# Substitutions in a minibinder against a putative endodeoxyribonuclease

The target is a putative endodeoxyribonuclease from Citrobacter sp. Ca226.

Target sequence: MTEDKRGATVYRVVPVPKPRQTQRDRWAKRPIVLRYRAYRDTIEALKIQIPDGGAWIIFIVPMPASWSGKKKERHDGKPHQQRPDLDNYLKGFLDAIRRIDDSRVWDIHPTKLWGHKGQIIIYRDKNK

Starting binder: NLLSMVREIMSNPQGRRALRRYARQQGRDPDVLAREFRQSAQAFQTFLLQVEYAEEEEGEAAAQ

Here is the predicted structure of the unmutated complex.
């Protein structure tokens, strides 16, 4: 947990989407399975809690190393509009925080953006 | 456990090749990077994500 700007909590964690079950079942040592296991351990240890409504969760996904400096500049802070899907990022995050009763969550605002380093940014003080 | 996950990837020839490729791309020593991964979940997760990006890029190039 790092600097809090305007009621935000910033976690220096690379966001990881929940993998598709069929891919996971086929290959035991696939990097995506290892990424997800490491991610779950990291998020669980942070003991993150979110309210039942109004949370804004921003996934900052690291840009590809192969992009030129100019391409990175154009995309930094901009919408991440390719796979993996936003709902998989949200699902992976919610699974990892081990919320006891997910049925109580009635309002949540997920966003995915490009950035240089992985982060998860959470605003909790929005109205319920 | 971060140490065990890094060890698992490095025990696989494909994992070691991916590390060397990433190290060349970054202009860094692969042994130094492997040590960093054991100490930083963010560094390790960044490496694994860049492996996925490289695999996607190879697939796109082959389709063209």
């Amino acid at each position: 947990m790092t600097e809090d700007k305007r009621g935000a909590t910033v976690y220096r964690v690379v966001p990881v989407p929940k993998p598709r079950q069929t891919q996971r079942d086929r290959w035991a040592k696939r990097p995506i399975v290892l990424r997800y296991r490491a991610y779950r351990d990291t998020i669980e240890a942070l003991k993150i809690q979110i309210p039942d409504g109004g949370a804004w969760i921003i996934f900052i996904v690291p840009m590809p190393a192969s992009w030129s400096g100019k391409k990175k500049e154009r995309h930094d802070g901009k919408p991440h509009q390719q796979r993996p899907d936003l709902d998989n990022y949200l699902k992976g995050f919610l699974d990892a925080i081990r919320r006891i009763d997910d049925s109580r969550v009635w309002d949540i605002h997920p966003t995915k953006l490009w950035g240089h380093k992985g982060q998860i940014i959470i605003y909790r003080d929005k109205n319920k | 456990n971060l140490l065990s996950m890094v060890r698992e990837i490095m025990s696989n020839p494909q994992g070691r090749r991916a590390l060397r490729r990433y190290a060349r791309q970054q202009g860094r020593d692969p042994d130094v990077l492997a040590r960093e991964f054991r100490q930083s979940a963010q560094a390790f997760q960044t490496f694994l994500l860049q492996v996925e990006y490289a695999e996607e890029e190879e697939g796109e190039a082959a389709a063209q």

All structures and outcomes here are computed predictions, with no experimental measurement behind them.

## Step 1

Binder glutamine 25 goes to threonine, glutamate 52 to glutamine and glutamate 57 to phenylalanine. The variant comes out far behind the starting baseline in the prediction.

In the baseline, Glu52 forms a salt bridge with target Arg35, Glu57 hydrogen-bonds to target Ser66, and Gln25 only grazes target Ala65. Removing the charge and the hydrogen-bonding group may both matter, but the variant cannot be reliably placed on the target.

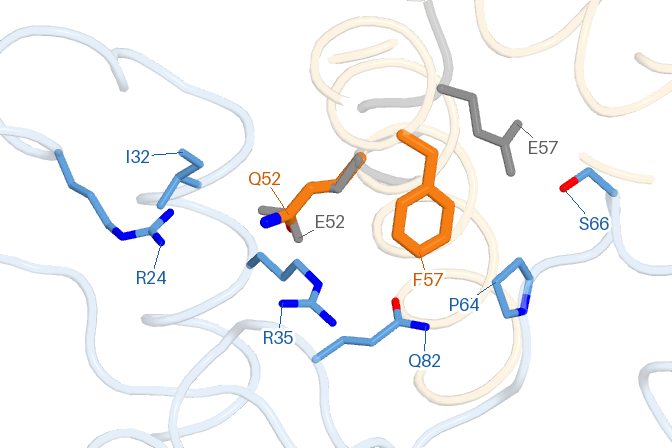
Glutamate 52 to glutamine and glutamate 57 to phenylalanine, with old side chains gray, new ones orange and target residues, including Arg35 and Ser66, blue. Dashes in these pictures mark polar contacts in a single prediction; the text counts only contacts that most of the models share.

## Step 2

Changing binder glutamine 45 to serine, threonine 46 to serine and leucine 48 to tyrosine puts the design far behind in the prediction.

Gln45 originally lies against target Val14 and Arg35, hydrogen-bonding to the latter's backbone. Leu48 also rests on that arginine, while Thr46 skims the valine. No dependable complex emerges; Ser45 may be too short, or Tyr48 too bulky.

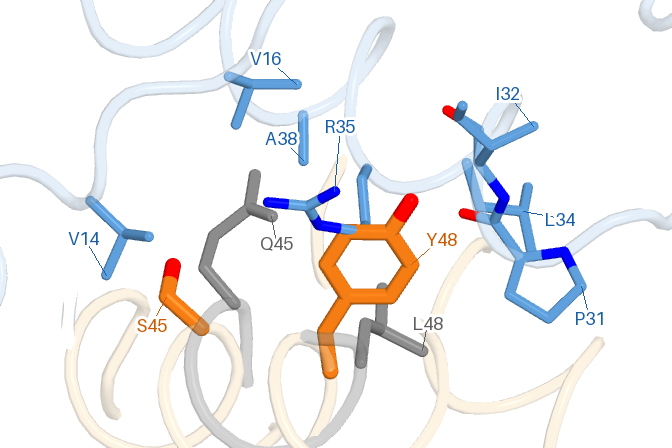
Leucine 48 to tyrosine and glutamine 45 to serine, overlaid on the baseline pose near target Val14, Leu34 and Arg35.

## Step 3

This step changes binder glutamate 8 to glutamine, glutamine 42 to lysine and glutamine 50 to leucine. It comes out far behind, with its position on the target unresolved.

Baseline Glu8 touches target Leu34. Gln42 hydrogen-bonds to the target backbone at Gly118, and Gln50 does so at Met63 and Ala65. A leucine side chain cannot make such bonds, which is one possible cost.

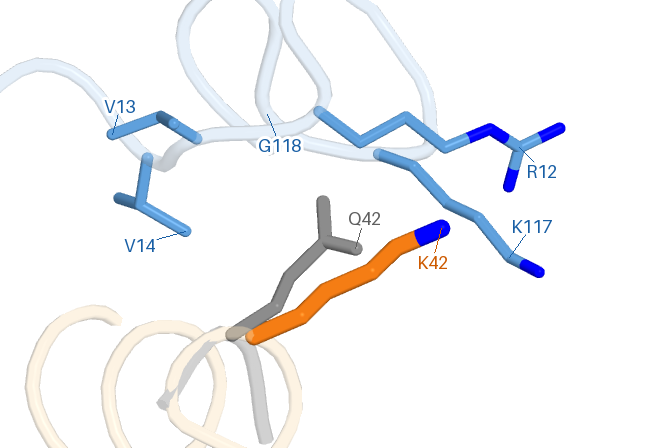
Glutamine 42 to lysine, superimposed on the baseline pose beside target Arg12, Val14 and Gly118.

## Step 4

Binder glutamine 45 to tryptophan is the only substitution. The prediction places it far behind.

Glutamine's fit against target Val14 and Arg35 gives way to an uncertain arrangement. The large, rigid indole probably cannot occupy the space that a flexible chain uses.

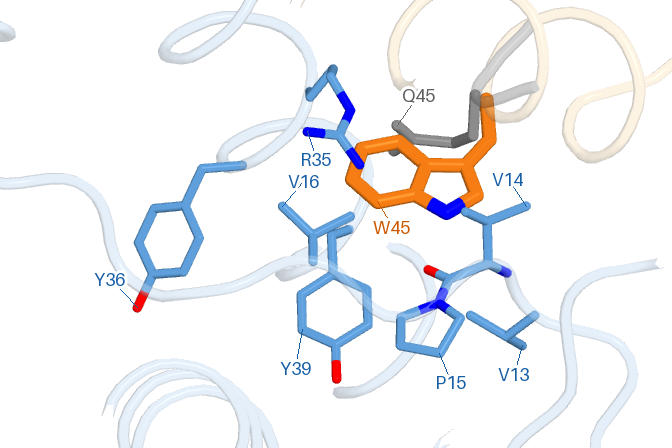
Glutamine 45 to tryptophan, laid over the baseline pose near target Val14, Arg35 and Tyr39.

## Step 5

With binder asparagine 12 changed to phenylalanine, glutamate 52 to lysine and tyrosine 53 to tryptophan, the design comes out far behind.

Asn12 has no lasting contact to lose, but Tyr53 rests on target Pro64 and hydrogen-bonds to the backbone of target Pro62. Lys52 would bring positive charge toward target Arg35, where the baseline has a salt bridge. Repulsion is plausible, although there is no trustworthy complex to confirm it.

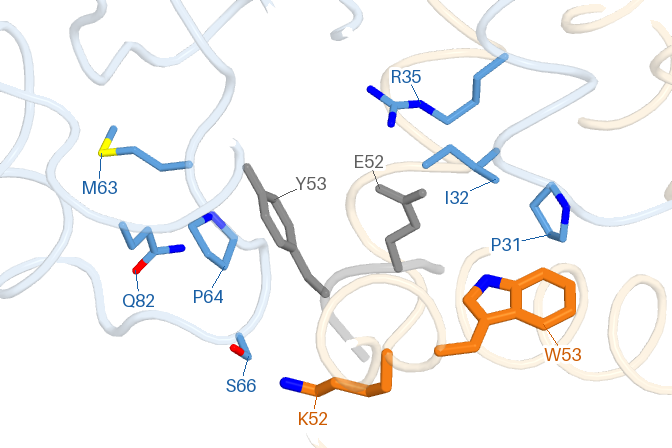
Tyrosine 53 to tryptophan and glutamate 52 to lysine, overlaid on the baseline pose by target Arg35 and Pro64.

## Step 6

The binder substitutions are serine 11 to glycine, glutamine 42 to arginine and tyrosine 53 to alanine. Together they fall far behind in the prediction.

The docking is uncertain. Alanine lacks tyrosine's reach toward target Pro62 and Pro64, and arginine may disturb the bond to target Gly118. Ser11 makes no regular contact, but glycine could loosen its helix.

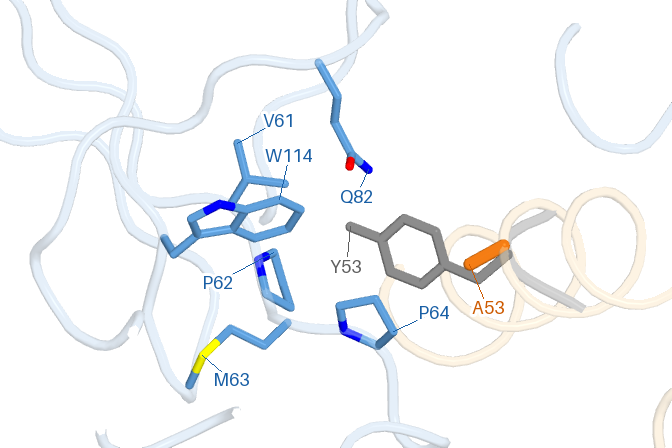
Tyrosine 53 to alanine, superimposed on the baseline pose near target Pro62 and Pro64.

## Step 7

Binder glutamine 45 to methionine, made alone, comes out ahead in the prediction and becomes the baseline.

Met45 gives up the hydrogen bond to the backbone of target Arg35, yet still touches target Val14 and Arg35 and now reaches Ala38 and Tyr39. A flexible, nonpolar chain seems to fill this carbon-rich patch better than polar glutamine or bulky tryptophan. Elsewhere, binder Asn12, Gln42 and Leu48 gain contact with target Trp27, Val13 and Pro31, respectively.

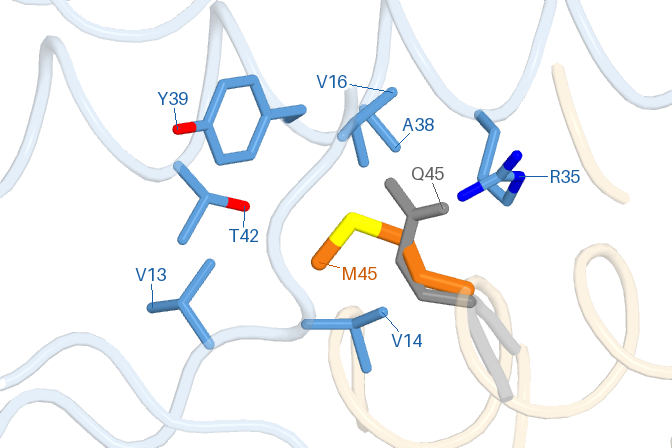
Glutamine 45 to methionine among target Val14, Arg35, Ala38 and Tyr39.

## Step 8

Binder glutamine 25 changes to arginine, glutamine 42 to glutamate and leucine 48 to phenylalanine. The result lands far behind the Met45 baseline.

There, Gln42 touches target Val13 and bonds to the target backbone at Val14 and Gly118, Leu48 nestles among target Pro31, Leu34 and Arg35, and Gln25 is peripheral. Glutamate lacks glutamine's hydrogen-bond donor, and phenylalanine may crowd the leucine site, but the variant's contacts are unresolved.

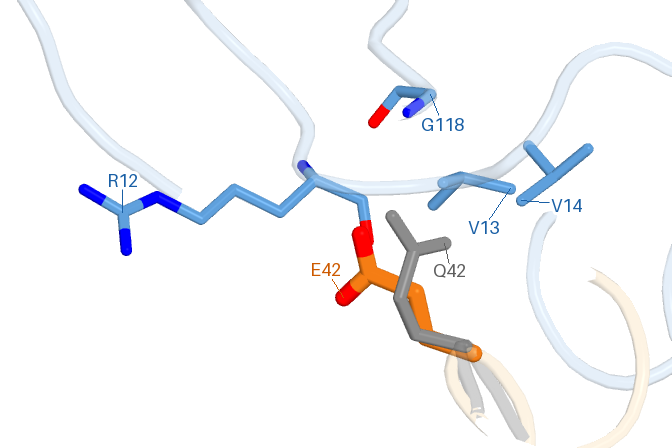
Glutamine 42 to glutamate, laid over the baseline pose beside target Val13, Val14 and Gly118.

## Step 9

This step takes binder glycine 15 to histidine, methionine 45 to glutamine and glutamate 52 to aspartate. In the prediction it comes out far behind.

Baseline Gly15 only brushes target Trp27, while Glu52 pairs with target Arg35. Shortening that acid and surrendering methionine's fit against target Ala38 and Tyr39 could each contribute. The model finds no reliable placement.

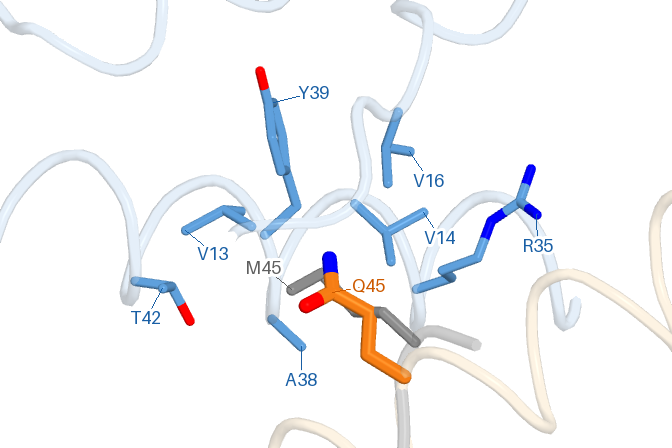
Methionine 45 to glutamine near target Val14, Ala38 and Tyr39.

## Step 10

On its own, binder glutamate 52 to aspartate comes out far behind in the prediction.

Besides its salt bridge to target Arg35, Glu52 lies against target Pro31 and Ile32 and hydrogen-bonds to the latter's backbone. Aspartate keeps the charge but is one methylene shorter, and yields no convincing complex. Reach appears to matter in this baseline.

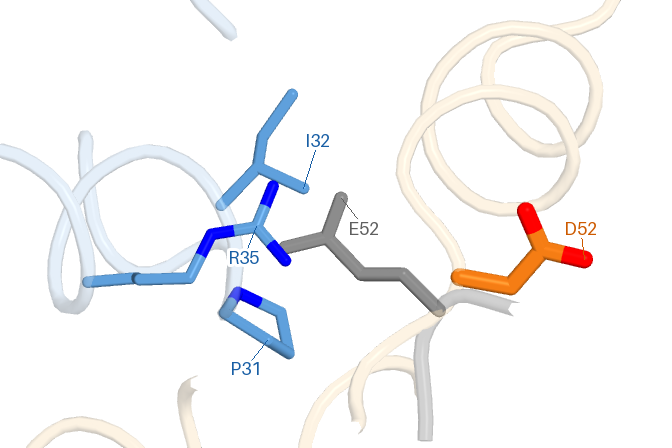
Glutamate 52 to aspartate beside target Pro31, Ile32 and Arg35.

## Step 11

Binder methionine 5 goes to leucine, isoleucine 9 to phenylalanine and glutamine 42 to serine. The combination comes out behind.

Leu5 keeps methionine's contact with target Arg37 and Ala38 but loses Leu34. Phe9 meets target Trp27 and Leu34, as isoleucine does. Ser42 scarcely reaches target Val14 and loses glutamine's backbone bonds. The shorter chains at positions 5 and 42 are the likelier causes.

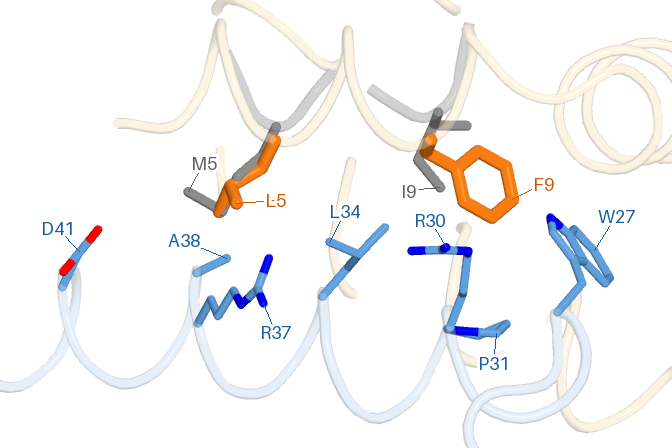
Methionine 5 to leucine and isoleucine 9 to phenylalanine near target Trp27, Leu34 and Arg37.

## Step 12

The single binder substitution leucine 48 to tryptophan leaves the design far behind in the prediction.

Leucine sits against the target helix at Pro31, Leu34 and Arg35. With tryptophan the binder has no well-defined position, suggesting too little room for so large a ring.

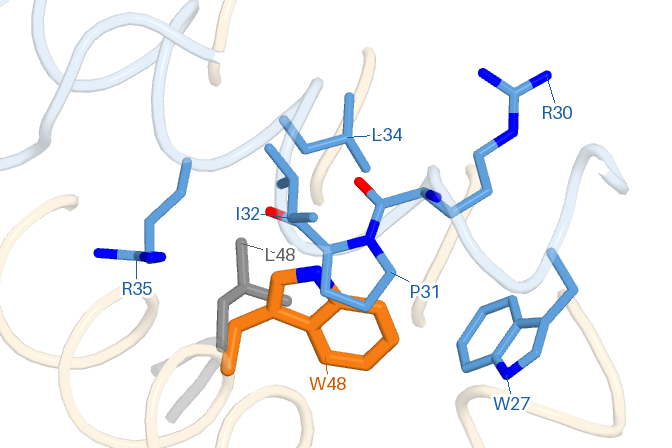
Leucine 48 to tryptophan, overlaid on the baseline pose against target Pro31, Leu34 and Arg35.

## Step 13

Binder glutamine 42 changes to asparagine, glutamine 50 to glutamate and glutamate 55 to methionine. The variant comes out ahead, and all three enter the baseline.

Met55 trades a hydrogen bond to target Trp27 for nonpolar contact with target Ala28. Asn42 keeps only the backbone bond to target Val14. Glu50 holds target Ala65 but releases Met63 and Pro64, and binder Met45 loses target Val14. The new nonpolar contact may help, but with so much lost, the contacts do not readily explain the gain.

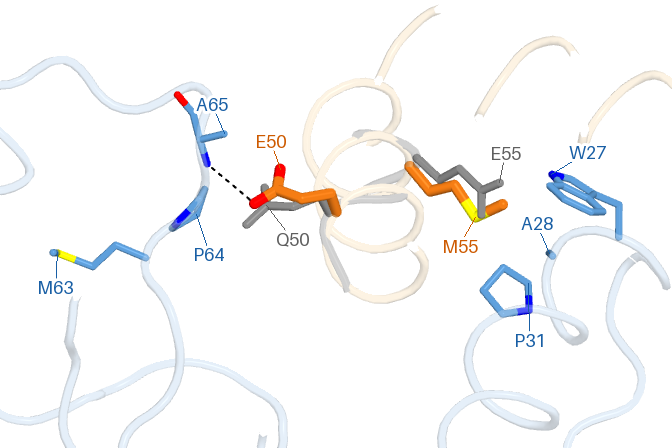
Glutamine 50 to glutamate and glutamate 55 to methionine near target Trp27, Ala28 and Ala65.

## Step 14

Taking binder methionine 5 to glutamate, tyrosine 53 to arginine and methionine 55 to glutamate puts the design far behind in the prediction.

Glu5 loses target Ala38 and sits near target Asp41, where like charges probably repel. Glu55 loses the hold on target Ala28. Arg53 preserves tyrosine's interactions with target Pro62 and Pro64, so the contacts point more toward the new acids.

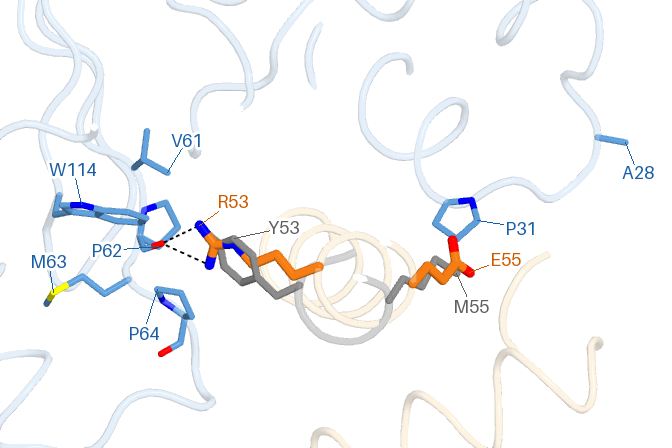
Tyrosine 53 to arginine and methionine 55 to glutamate near target Ala28, Pro62 and Pro64.

## Step 15

The binder substitutions are leucine 3 to glutamate, isoleucine 9 to phenylalanine and glutamate 52 to aspartate. They come out ahead in the prediction and are carried forward together.

Position 3 has no persistent target contact before or after. Phe9 presents a broader surface to the same target residues, Trp27 and Leu34. Asp52 loses target Ile32 but keeps Pro31 and the Arg35 salt bridge. Binder Glu8 leaves target Leu34 and pairs with target Arg37, while Asn42 gains target Val13.

Given step 10, tolerance of Asp52 seems to depend on the surrounding substitutions. No single change can take the credit.

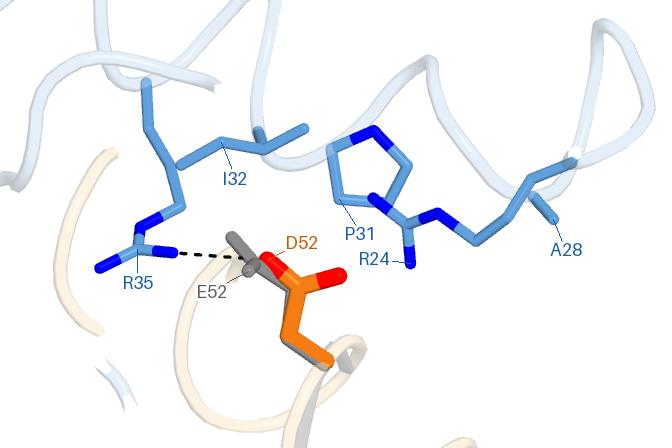
Glutamate 52 to aspartate with target Pro31, Ile32 and Arg35.

## Step 16

Binder asparagine 42 goes to glutamine, leucine 49 to tryptophan and tyrosine 53 to phenylalanine. This design comes out far behind the new baseline.

Trp49 keeps target Pro62 and adds Val61 and Trp114, but leaves Arg35. Phe53 stays on target Pro64 but, lacking the hydroxyl, loses the backbone bond to Pro62. Gln42 drops the bond to target Val14, and binder Asp52 and Glu57 release target Pro31 and Ser66. Such scattered losses suggest that the binder helix shifts.

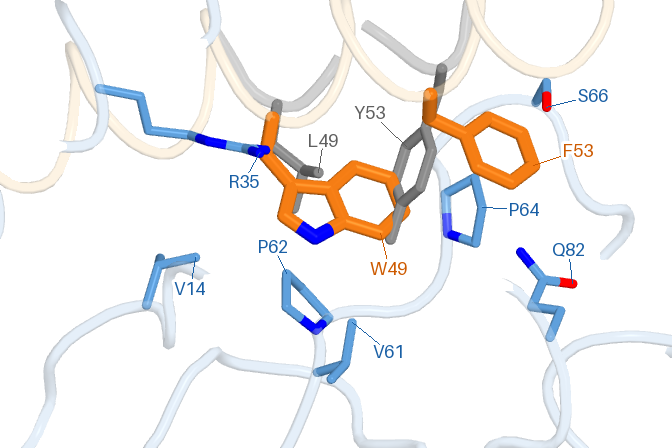
Leucine 49 to tryptophan and tyrosine 53 to phenylalanine near target Arg35, Val61, Pro62 and Pro64.

## Step 17

With binder glutamine 25 changed to threonine, asparagine 42 to glutamine and leucine 49 to lysine, the variant falls far behind in the prediction.

Lys49 loses target Pro62 and places positive charge beside target Arg35, the most plausible cost. Thr25 no longer reaches target Ala65, whereas Gln42 retains asparagine's contacts. Binder Glu8 and Met45 regain target Leu34 and Val14, but Asp52 loses target Pro31.

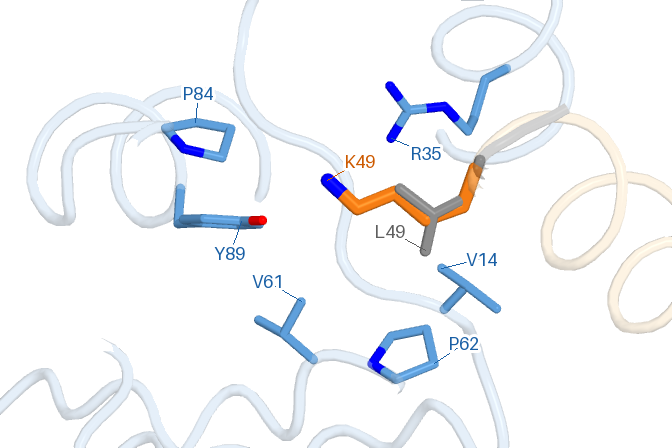
Leucine 49 to lysine beside target Arg35 and Pro62.

## The best design and what the predictions favor

The step 15 design is the best overall, far ahead of the start in the prediction. It carries Glu3, Phe9, Asn42, Met45, Glu50, Asp52 and Met55.

Final binder: NLESMVREFMSNPQGRRALRRYARQQGRDPDVLAREFRQSANAFMTFLLEVDYAMEEEGEAAAQ

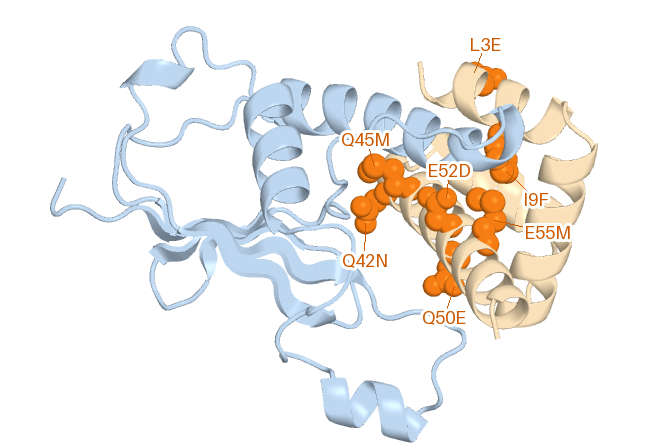
The final complex, with the target pale blue, the binder pale orange and side chains that differ from the start as orange spheres.

The predictions favor a nonpolar core of moderate size on the binder's fourth helix: Met45 against target Ala38 and Tyr39, Leu48 against target Pro31, Leu34 and Arg35, and Leu49 between target Arg35 and Pro62. Only Met45 has its benefit isolated. Binder Met5, Phe9 and Met55 extend this nonpolar cover along the target from Trp27 to Ala38.

Around that core, the favored design places acids opposite target arginines: Asp52 at Arg35, with the suitable length depending on context, and Glu8 at Arg30 and Arg37. Hydrogen-bonding side chains hold the target's loops, with binder Asn42, Glu50 and Tyr53 reaching the backbone of target Val14, Ala65 and Pro62, respectively, and binder Glu57 reaching target Ser66.

The predictions disfavor tryptophan at binder positions 45 and 48. Combined substitutions argue more tentatively against positive charge near target Arg35, negative charge near target Asp41, and removing the groups that bond to the target's loops.